# Reading the interface between a minibinder and a bacterial rhodanese domain

The target is a bacterial rhodanese domain-containing protein. Its binding site combines several helices with loops rich in alanine and glycine, bordered by charged side chains.

Target sequence: MAIKSPQTLVTEALNVVKTITPEEAMKLDKENKCNLIDIRDEVELQKLGTIENSFHIPRGLLEFSIHPESAYVQNNQFDLNKEIILFCAAGGRSALAAKTLKEMGFDNVSHIEGGFGLMKQKGFKIKT

Starting minibinder, 92 residues: MPLTVEEKDREGREMLAESRRLLRRYGRYMLEEEMYIPDAIWFAELYLNKARRSRGEERERNVKRFYDFALSALSSLRRFLRELRRRLRRAQ

In silico complex, binder last:
Amino acid sequence: MAIKSPQTLVTEALNVVKTITPEEAMKLDKENKCNLIDIRDEVELQKLGTIENSFHIPRGLLEFSIHPESAYVQNNQFDLNKEIILFCAAGGRSALAAKTLKEMGFDNVSHIEGGFGLMKQKGFKIKT
Amino acid sequence: MPLTVEEKDREGREMLAESRRLLRRYGRYMLEEEMYIPDAIWFAELYLNKARRSRGEERERNVKRFYDFALSALSSLRRFLRELRRRLRRAQ
Repeated sequence: MAIKSPQTLVTEALNVVKTITPEEAMKLDKENKCNLIDIRDEVELQKLGTIENSFHIPRGLLEFSIHPESAYVQNNQFDLNKEIILFCAAGGRSALAAKTLKEMGFDNVSHIEGGFGLMKQKGFKIKT
Repeated sequence: MPLTVEEKDREGREMLAESRRLLRRYGRYMLEEEMYIPDAIWFAELYLNKARRSRGEERERNVKRFYDFALSALSSLRRFLRELRRRLRRAQ
């Protein structure tokens, strides 16, 4: 196969990134120990809402926006000393993104198993 | 009254089968923002396969994950179908 499937990429990413459960993420969020980042597209947030107290950085802008010297980090209440916790809709996109941030040199990055779907199922507050 | 591991396995498989049926029939109507639903089904299949190849606590964790993804997939599909029906009615 000349072109690798998205499923293969996600499986490879899951082997090298930190995956946490929605319950673990909820505990960290309640303790103010993390930056929750919703990396879904704008239309997903408009249609389905997002997680209360999360930042929104679409997947396509993530690497540019999360760098410590970026305008986004300089202009927002983003605490680079806290764990960066990424989530998307189901966990595929966020696994790939977490791998990229690890490659950039971030050393305290995780992503949430099951993404927004499982987070909602497990009782996160949703902001519309 | 939490479900047992074996109840999660059985109910998860029923939900996954229904999700596959609904995706096959209605998936062509999904918009870009709904494409996470096939991904949720894929994760359910991933953890079902892992559960079949594991034992003890590892198996129980994989069955729990499988069940959670299967439930998420089916609930999301049912929400999509309600919205699809509204869209088709408005287009008439």

All structures and outcomes here come from computed predictions, with no affinities measured. Each round makes substitutions in the template, meaning the best binder so far. Residues belong to the binder unless assigned to the target.

## Round 1: Glu33 to Asp

Glu33 to Asp is likely to benefit binding relative to the template. In the binder's second helix, Glu33 lies against target Val43, Glu44 and Lys47. The shorter Asp keeps only Lys47, salt bridge included, while Glu32 no longer sits near target Asp41. Less crowding of negative charges may explain the gain, and Asp33 is carried forward.

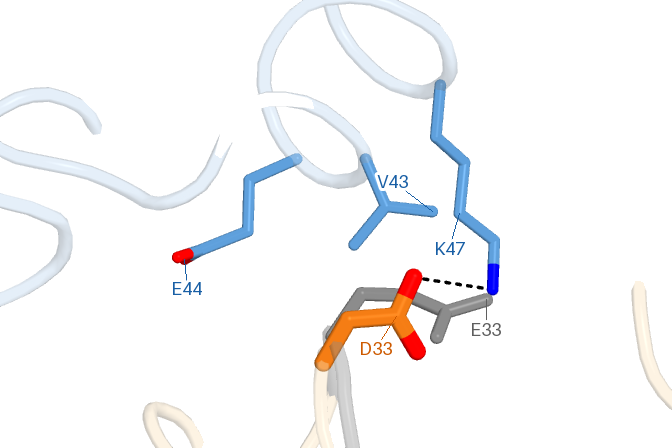
Glu33 to Asp beside target Val43, Glu44 and Lys47, with the old side chain gray, the new one orange and target residues blue. Each close-up shows one of several predicted models, with close polar atoms joined by dashes; the text follows the consensus of the predictions, so the two can differ.

## Round 2: Tyr36 to Asp

In the Tyr36 to Asp variant, predicted binding is about as strong as in the template. This second-helix ring touches target Leu48 and Ala89, whereas Asp reaches only Ala89. Phe43 also loses target Val10. Neither lost contact seems essential, and the template stays.

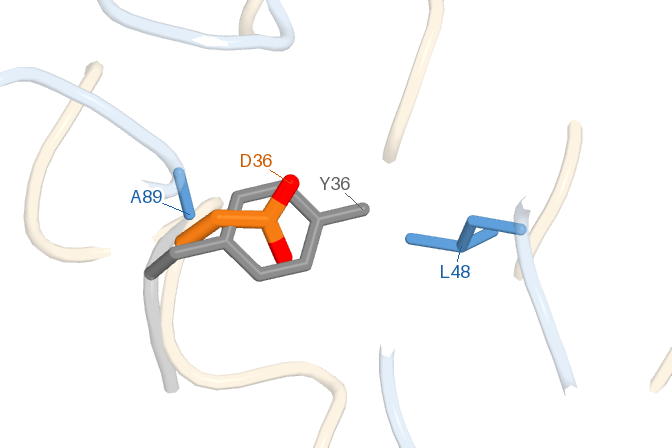
Tyr36 to Asp with target Leu48 and Ala89.

## Round 3: Asp33 to Ser, Glu34 to Met, Lys64 to Glu

With Asp33 to Ser, Glu34 to Met and Lys64 to Glu, the modelled binder ends up binding worse. Both salt bridges from positions 33 and 34 to target Lys47 disappear. In the third helix, Glu64 pairs with target Lys122 but gives up the lysine's bridge to target Glu23. Leaving Lys47 without these partners is a plausible cost, though no single substitution can be blamed.

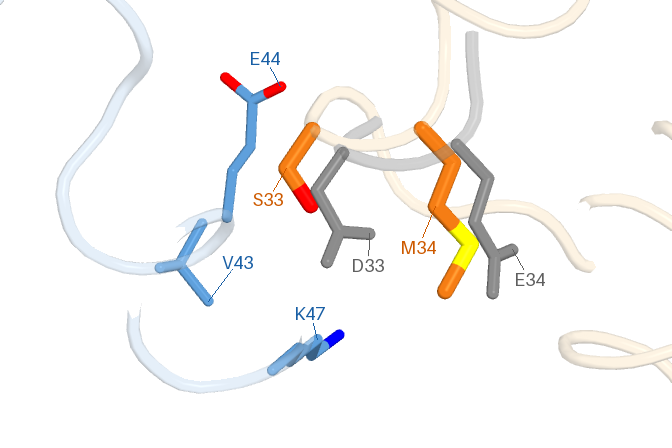
Asp33 to Ser and Glu34 to Met near target Val43, Glu44 and Lys47.

## Round 4: Phe43 to Ala

With Phe43 to Ala in place, the binder is predicted to fall far short of the template. The second-helix ring covers target Val10, Ala90, Gly91 and Gly92, and with Ala the complex cannot be modelled reliably. Glycines leave backbone exposed for a flat ring to rest on, and a methyl group probably cannot fill that space.

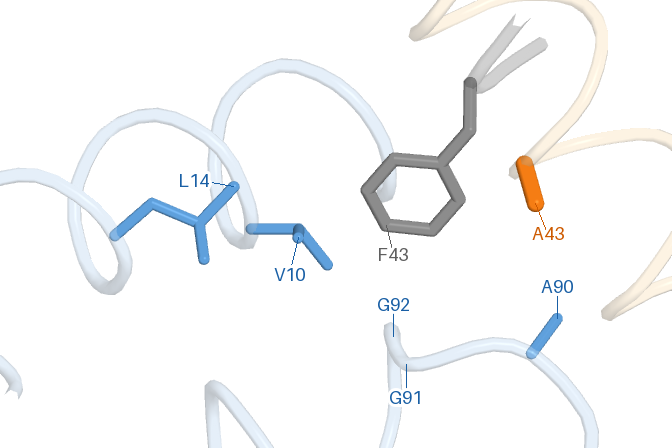
Phe43 to Ala with target Val10, Leu14, Ala90, Gly91 and Gly92.

## Round 5: Asp68 to Phe

Asp68 to Phe greatly weakens the predicted interaction. From the third helix, Asp68 contacts target Leu118, makes a backbone hydrogen bond with target Gln121 and forms a salt bridge with target Lys122. The variant has no dependable placement, suggesting that lost charge, added bulk or both are the trouble.

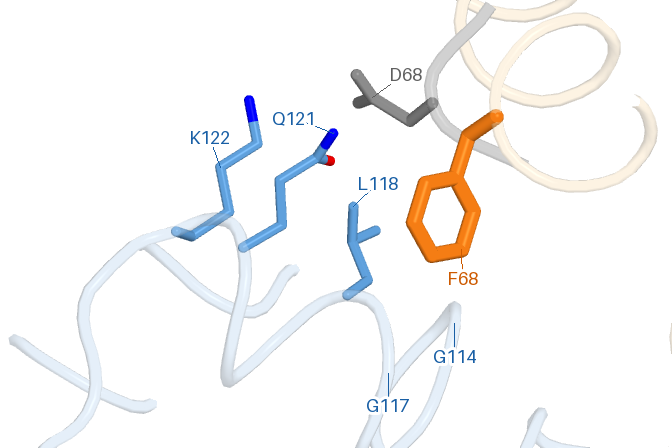
Asp68 to Phe with target Gly114, Gly117, Leu118, Gln121 and Lys122.

## Round 6: Phe43 to Trp, Leu46 to Asn, Phe69 to Lys

Together, Phe43 to Trp, Leu46 to Asn and Phe69 to Lys are likely very detrimental to binding. In the template, Phe43 covers the target's glycine loop, Leu46 grazes target Leu14, and third-helix Phe69 rests on target Glu113, Gly114 and Leu118. Enlarging one ring while making two nonpolar positions polar may spoil this fit, but the variant's placement is too uncertain to say.

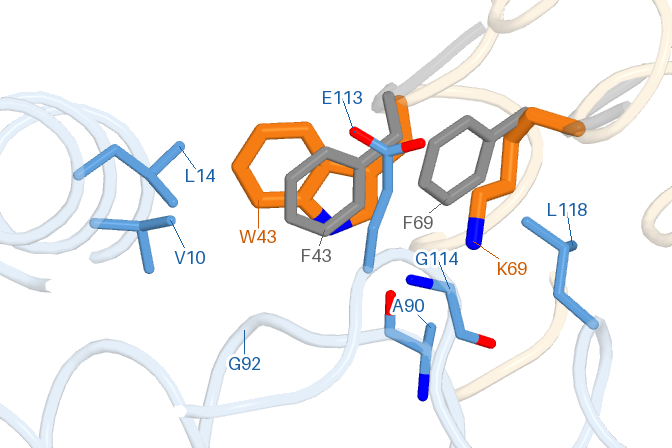
Phe43 to Trp and Phe69 to Lys, laid onto the earlier pose, with target Val10, Leu14, Ala90, Gly92, Glu113, Gly114 and Leu118.

## Round 7: Glu34 to Asp

The Glu34 to Asp variant is expected to hold the target about as firmly as the template does. The shorter acid loses its bridge to target Lys47, while Tyr36 trades target Leu48 for target Ala90 and Gly117. The bridge looks dispensable, perhaps because Asp33 remains. Glu34 stays.

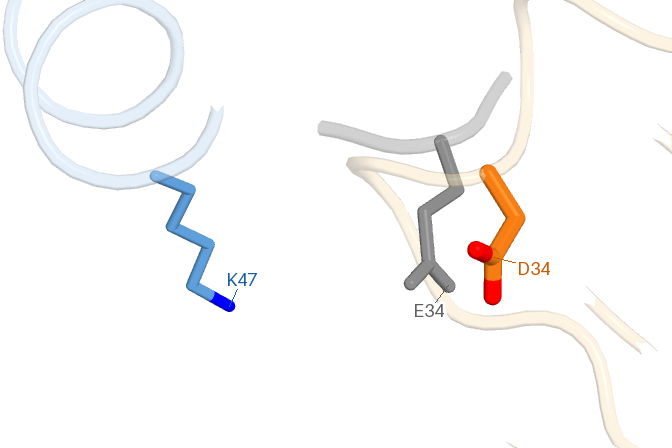
Asp in place of Glu34, with target Lys47.

## Round 8: Asp39 to Pro

As for Asp39 to Pro, the binder ends up with weaker predicted binding. Either residue only brushes target Ala90. Elsewhere, Phe43 loses target Val10, while Tyr47 and Arg65 gain contacts with target Glu113 and Glu23, respectively. These shifts offer no clear explanation, but proline lacks an amide hydrogen and may distort the second helix.

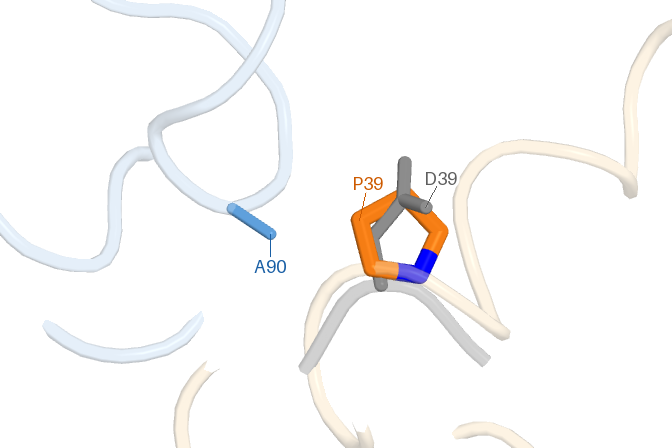
Asp39 to Pro beside target Ala90.

## Round 9: Arg65 to Lys

With Arg65 to Lys, the modelled binder appears to match the template. Both third-helix side chains lie against target Glu113 and form a salt bridge with it, so either positive group seems adequate. Arg65 is retained.

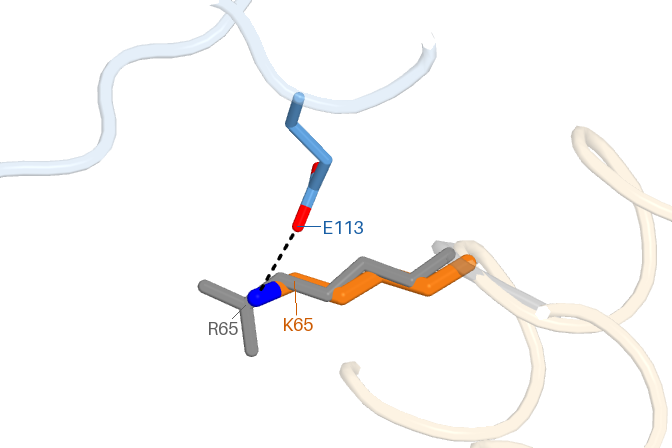
Arg65 to Lys beside target Glu113.

## Round 10: Asp39 to Thr

The thing to know about Asp39 to Thr is that it strengthens the predicted interaction. Asp hardly reaches target Ala90, whereas Thr settles against it. An uncharged side chain with a methyl group plausibly suits this nonpolar spot, without proline's backbone restrictions. Thr39 joins the template.

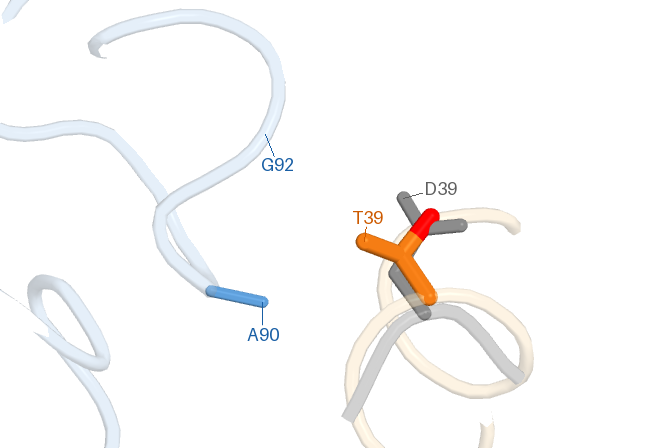
Asp39 to Thr with target Ala90 and Gly92.

## Round 11: Ser72 to Tyr

Ser72 to Tyr is likely to help binding. In the third helix, Ser offers only a backbone hydrogen bond with target Gln121. Tyr keeps it, spreads over target Ala89, Ala90, Gly117 and Leu118, and hydrogen-bonds to the Ala89 backbone. Asp33 loses some contact with target Lys47, but filling this nonpolar space apparently matters more. Tyr72 is adopted.

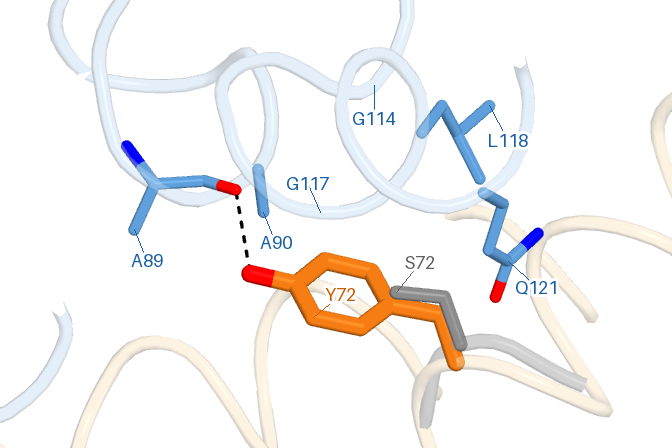
Ser72 to Tyr with target Ala89, Ala90, Gly114, Gly117, Leu118 and Gln121.

## Round 12: Arg79 to Phe

In the Arg79 to Phe variant, computed binding is about level with the template. Both third-helix residues touch target Leu48, and Phe removes a positive charge near target Lys120. That repulsion seems to cost little, and Arg79 stays.

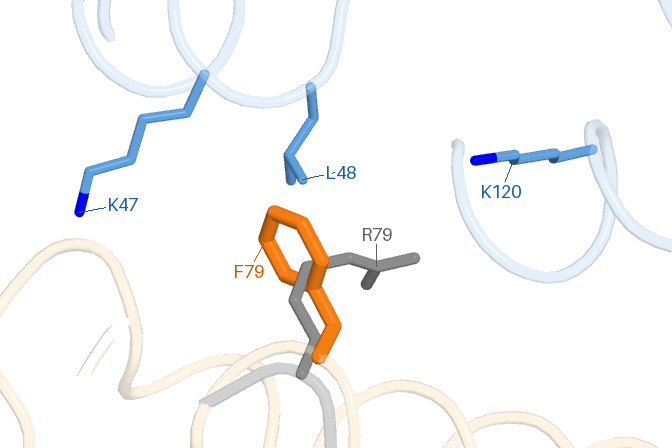
Arg79 to Phe with target Lys47, Leu48 and Lys120.

## Round 13: Tyr36 to Arg, Phe43 to Leu, Glu83 to Gln

With Tyr36 to Arg, Phe43 to Leu and Glu83 to Gln, the binder is predicted to bind far worse. No trustworthy arrangement emerges. The original residues meet target Leu48 and Ala89, the Ala90 to Gly92 loop, and Lys47, respectively. Given round 4, losing the Phe43 ring is a reasonable suspect, but it is not isolated here.

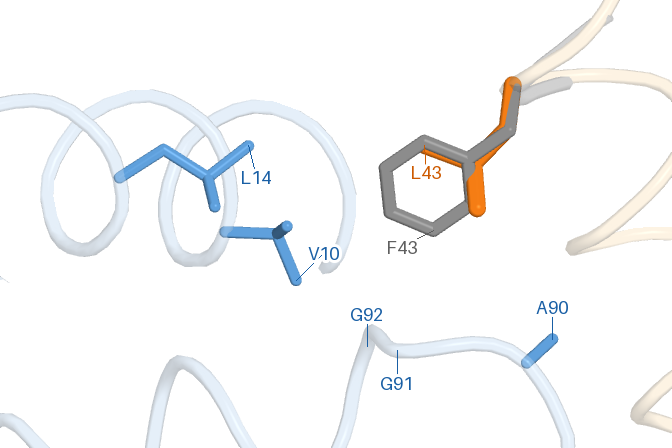
Phe43 to Leu, laid onto the earlier pose, with target Val10, Leu14, Ala90, Gly91 and Gly92.

## Round 14: Arg20 to Gln

With Arg20 to Gln in place, the binder is expected to perform much like the template. Neither residue makes lasting contact with the target from this first-helix position, which fits the result. The template is unchanged.

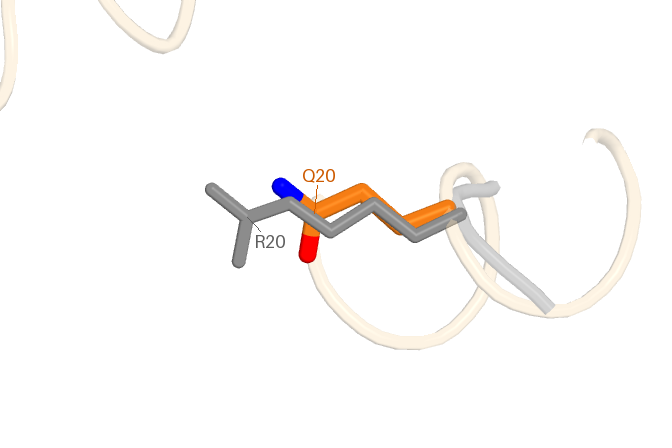
Arg20 to Gln, with no target residue close enough to draw.

## Round 15: Tyr36 to Asp

On the current template, Tyr36 to Asp leaves the predicted interaction essentially alone. As in round 2, Asp keeps target Ala89 and loses target Leu48. Asp33, Phe43 and Tyr72 also shed contact with target Val43, Ala90 and Ala89, respectively, apparently at little cost. Tyr36 remains.

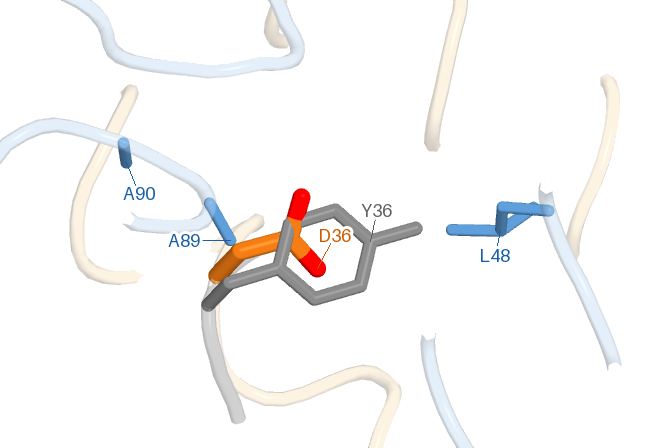
Tyr36 to Asp with target Leu48, Ala89 and Ala90.

## Round 16: Asp68 to Tyr

Asp68 to Tyr is likely to harm binding severely. The ring contacts target Gly117, Leu118 and Gln121 and hydrogen-bonds to the Leu118 backbone, but the Lys122 bridge and Gln121 hydrogen bond vanish. Tyr36, Thr39 and Lys64 also lose target Leu48, Ala90 and Glu23, respectively. Together with round 5, this suggests that a ring cannot replace the compact acid.

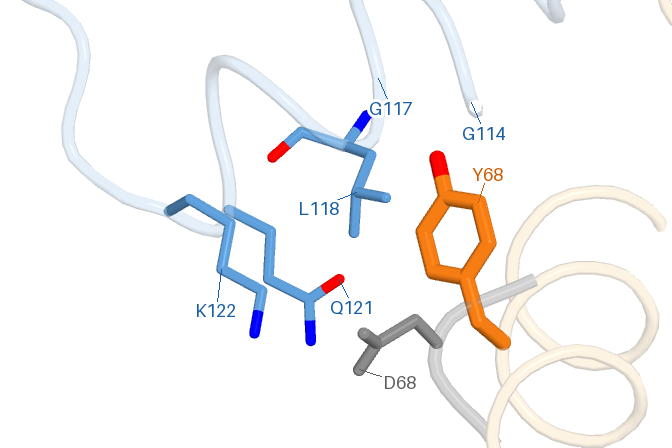
Asp68 to Tyr with target Gly114, Gly117, Leu118, Gln121 and Lys122.

## Round 17: Glu32 to Leu, Tyr47 to Leu, Tyr72 to Phe

In the variant combining Glu32 to Leu, Tyr47 to Leu and Tyr72 to Phe, predicted binding is stronger than in the template. Position 32 has no persistent target contact either way, and position 47 gives up a faint one with target Glu113. Phe72 loses target Ala89, hydrogen bond included, but keeps its other partners. The contacts do not explain the gain, and all three substitutions go forward with the credit undivided.

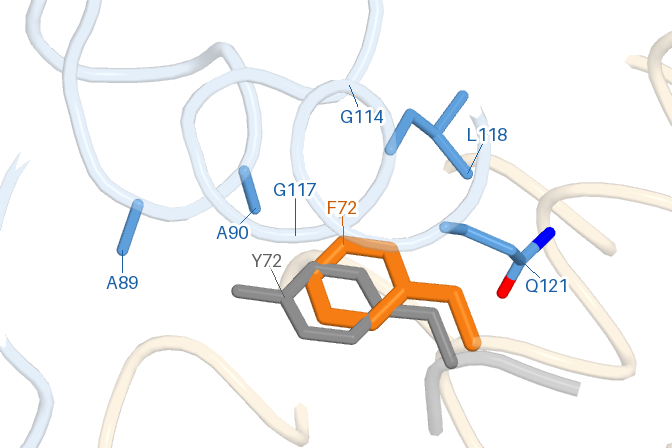
Tyr72 to Phe with target Ala89, Ala90, Gly114, Gly117, Leu118 and Gln121.

## Round 18: Phe72 to Glu

As for Phe72 to Glu, the modelled binder ends up binding worse. Glu still touches target Gly117 and Leu118 but loses target Ala90 and the hydrogen bond with target Gln121. Leu71 also leaves Gln121, and Lys64 loses its bridge to target Glu23. A carboxylate probably suits this nonpolar space poorly, so Phe72 stays.

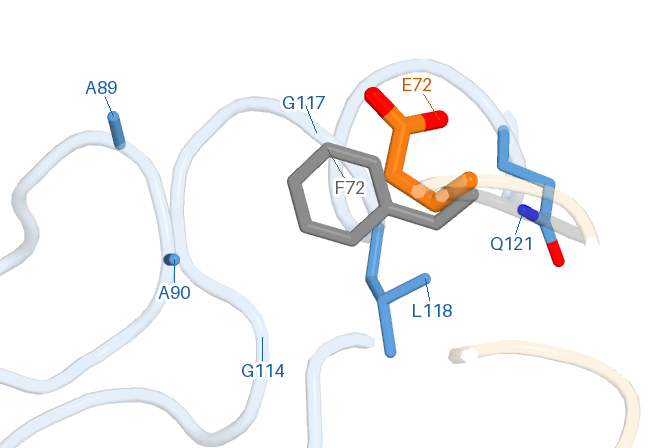
Phe72 to Glu with target Ala89, Ala90, Gly114, Gly117, Leu118 and Gln121.

## Round 19: Glu83 to Gln

With Glu83 to Gln, the binder appears to equal the template in predicted binding. Both this third-helix position and Glu34 lose their bridges to target Lys47, while Asp33 gains contact with it. The acids around that lysine seem partly redundant, and Glu83 is kept.

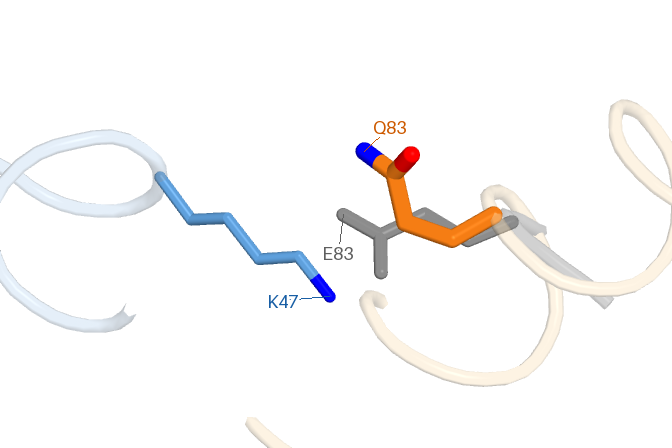
Glu83 to Gln beside target Lys47.

## What the predictions favor

The best design comes from round 17 and carries Leu32, Asp33, Thr39, Leu47 and Phe72. It has a confidently modelled interface and is predicted to bind far better than the starting binder.

Final sequence: MPLTVEEKDREGREMLAESRRLLRRYGRYMLLDEMYIPTAIWFAELLLNKARRSRGEERERNVKRFYDFALFALSSLRRFLRELRRRLRRAQ

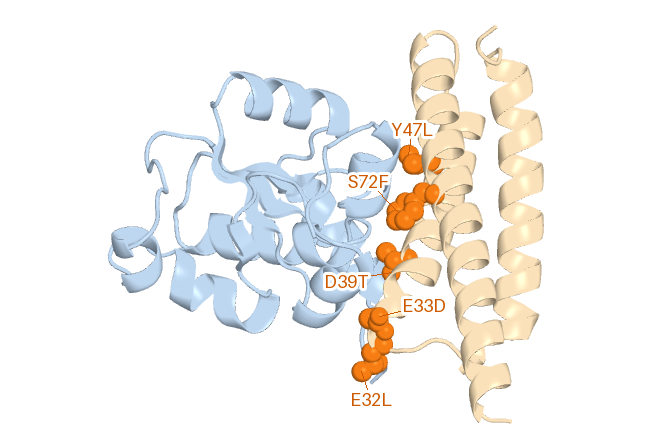
The final complex, with the target pale blue, the binder pale orange and side chains that differ from the start as orange spheres.

The predictions favor aromatic rings over the target's small loop residues: Phe43 on target Gly91 and Gly92, and Phe or Tyr at 72 across target Ala90, Gly117 and Leu118. Thr39 adds contact with target Ala90. Phe69 and Trp42 also sit in the interface, though neither is tested alone.

Among the charges, the models favor Asp68 facing target Lys122 and Asp33 facing target Lys47, and accept Arg or Lys at 65 opposite target Glu113. Positions 20, 34, 36, 79 and 83 tolerate the single substitutions tried. The things to avoid, by these predictions, are shrinking Phe43 to Ala, an aromatic ring at 68, proline at 39 and glutamate at 72.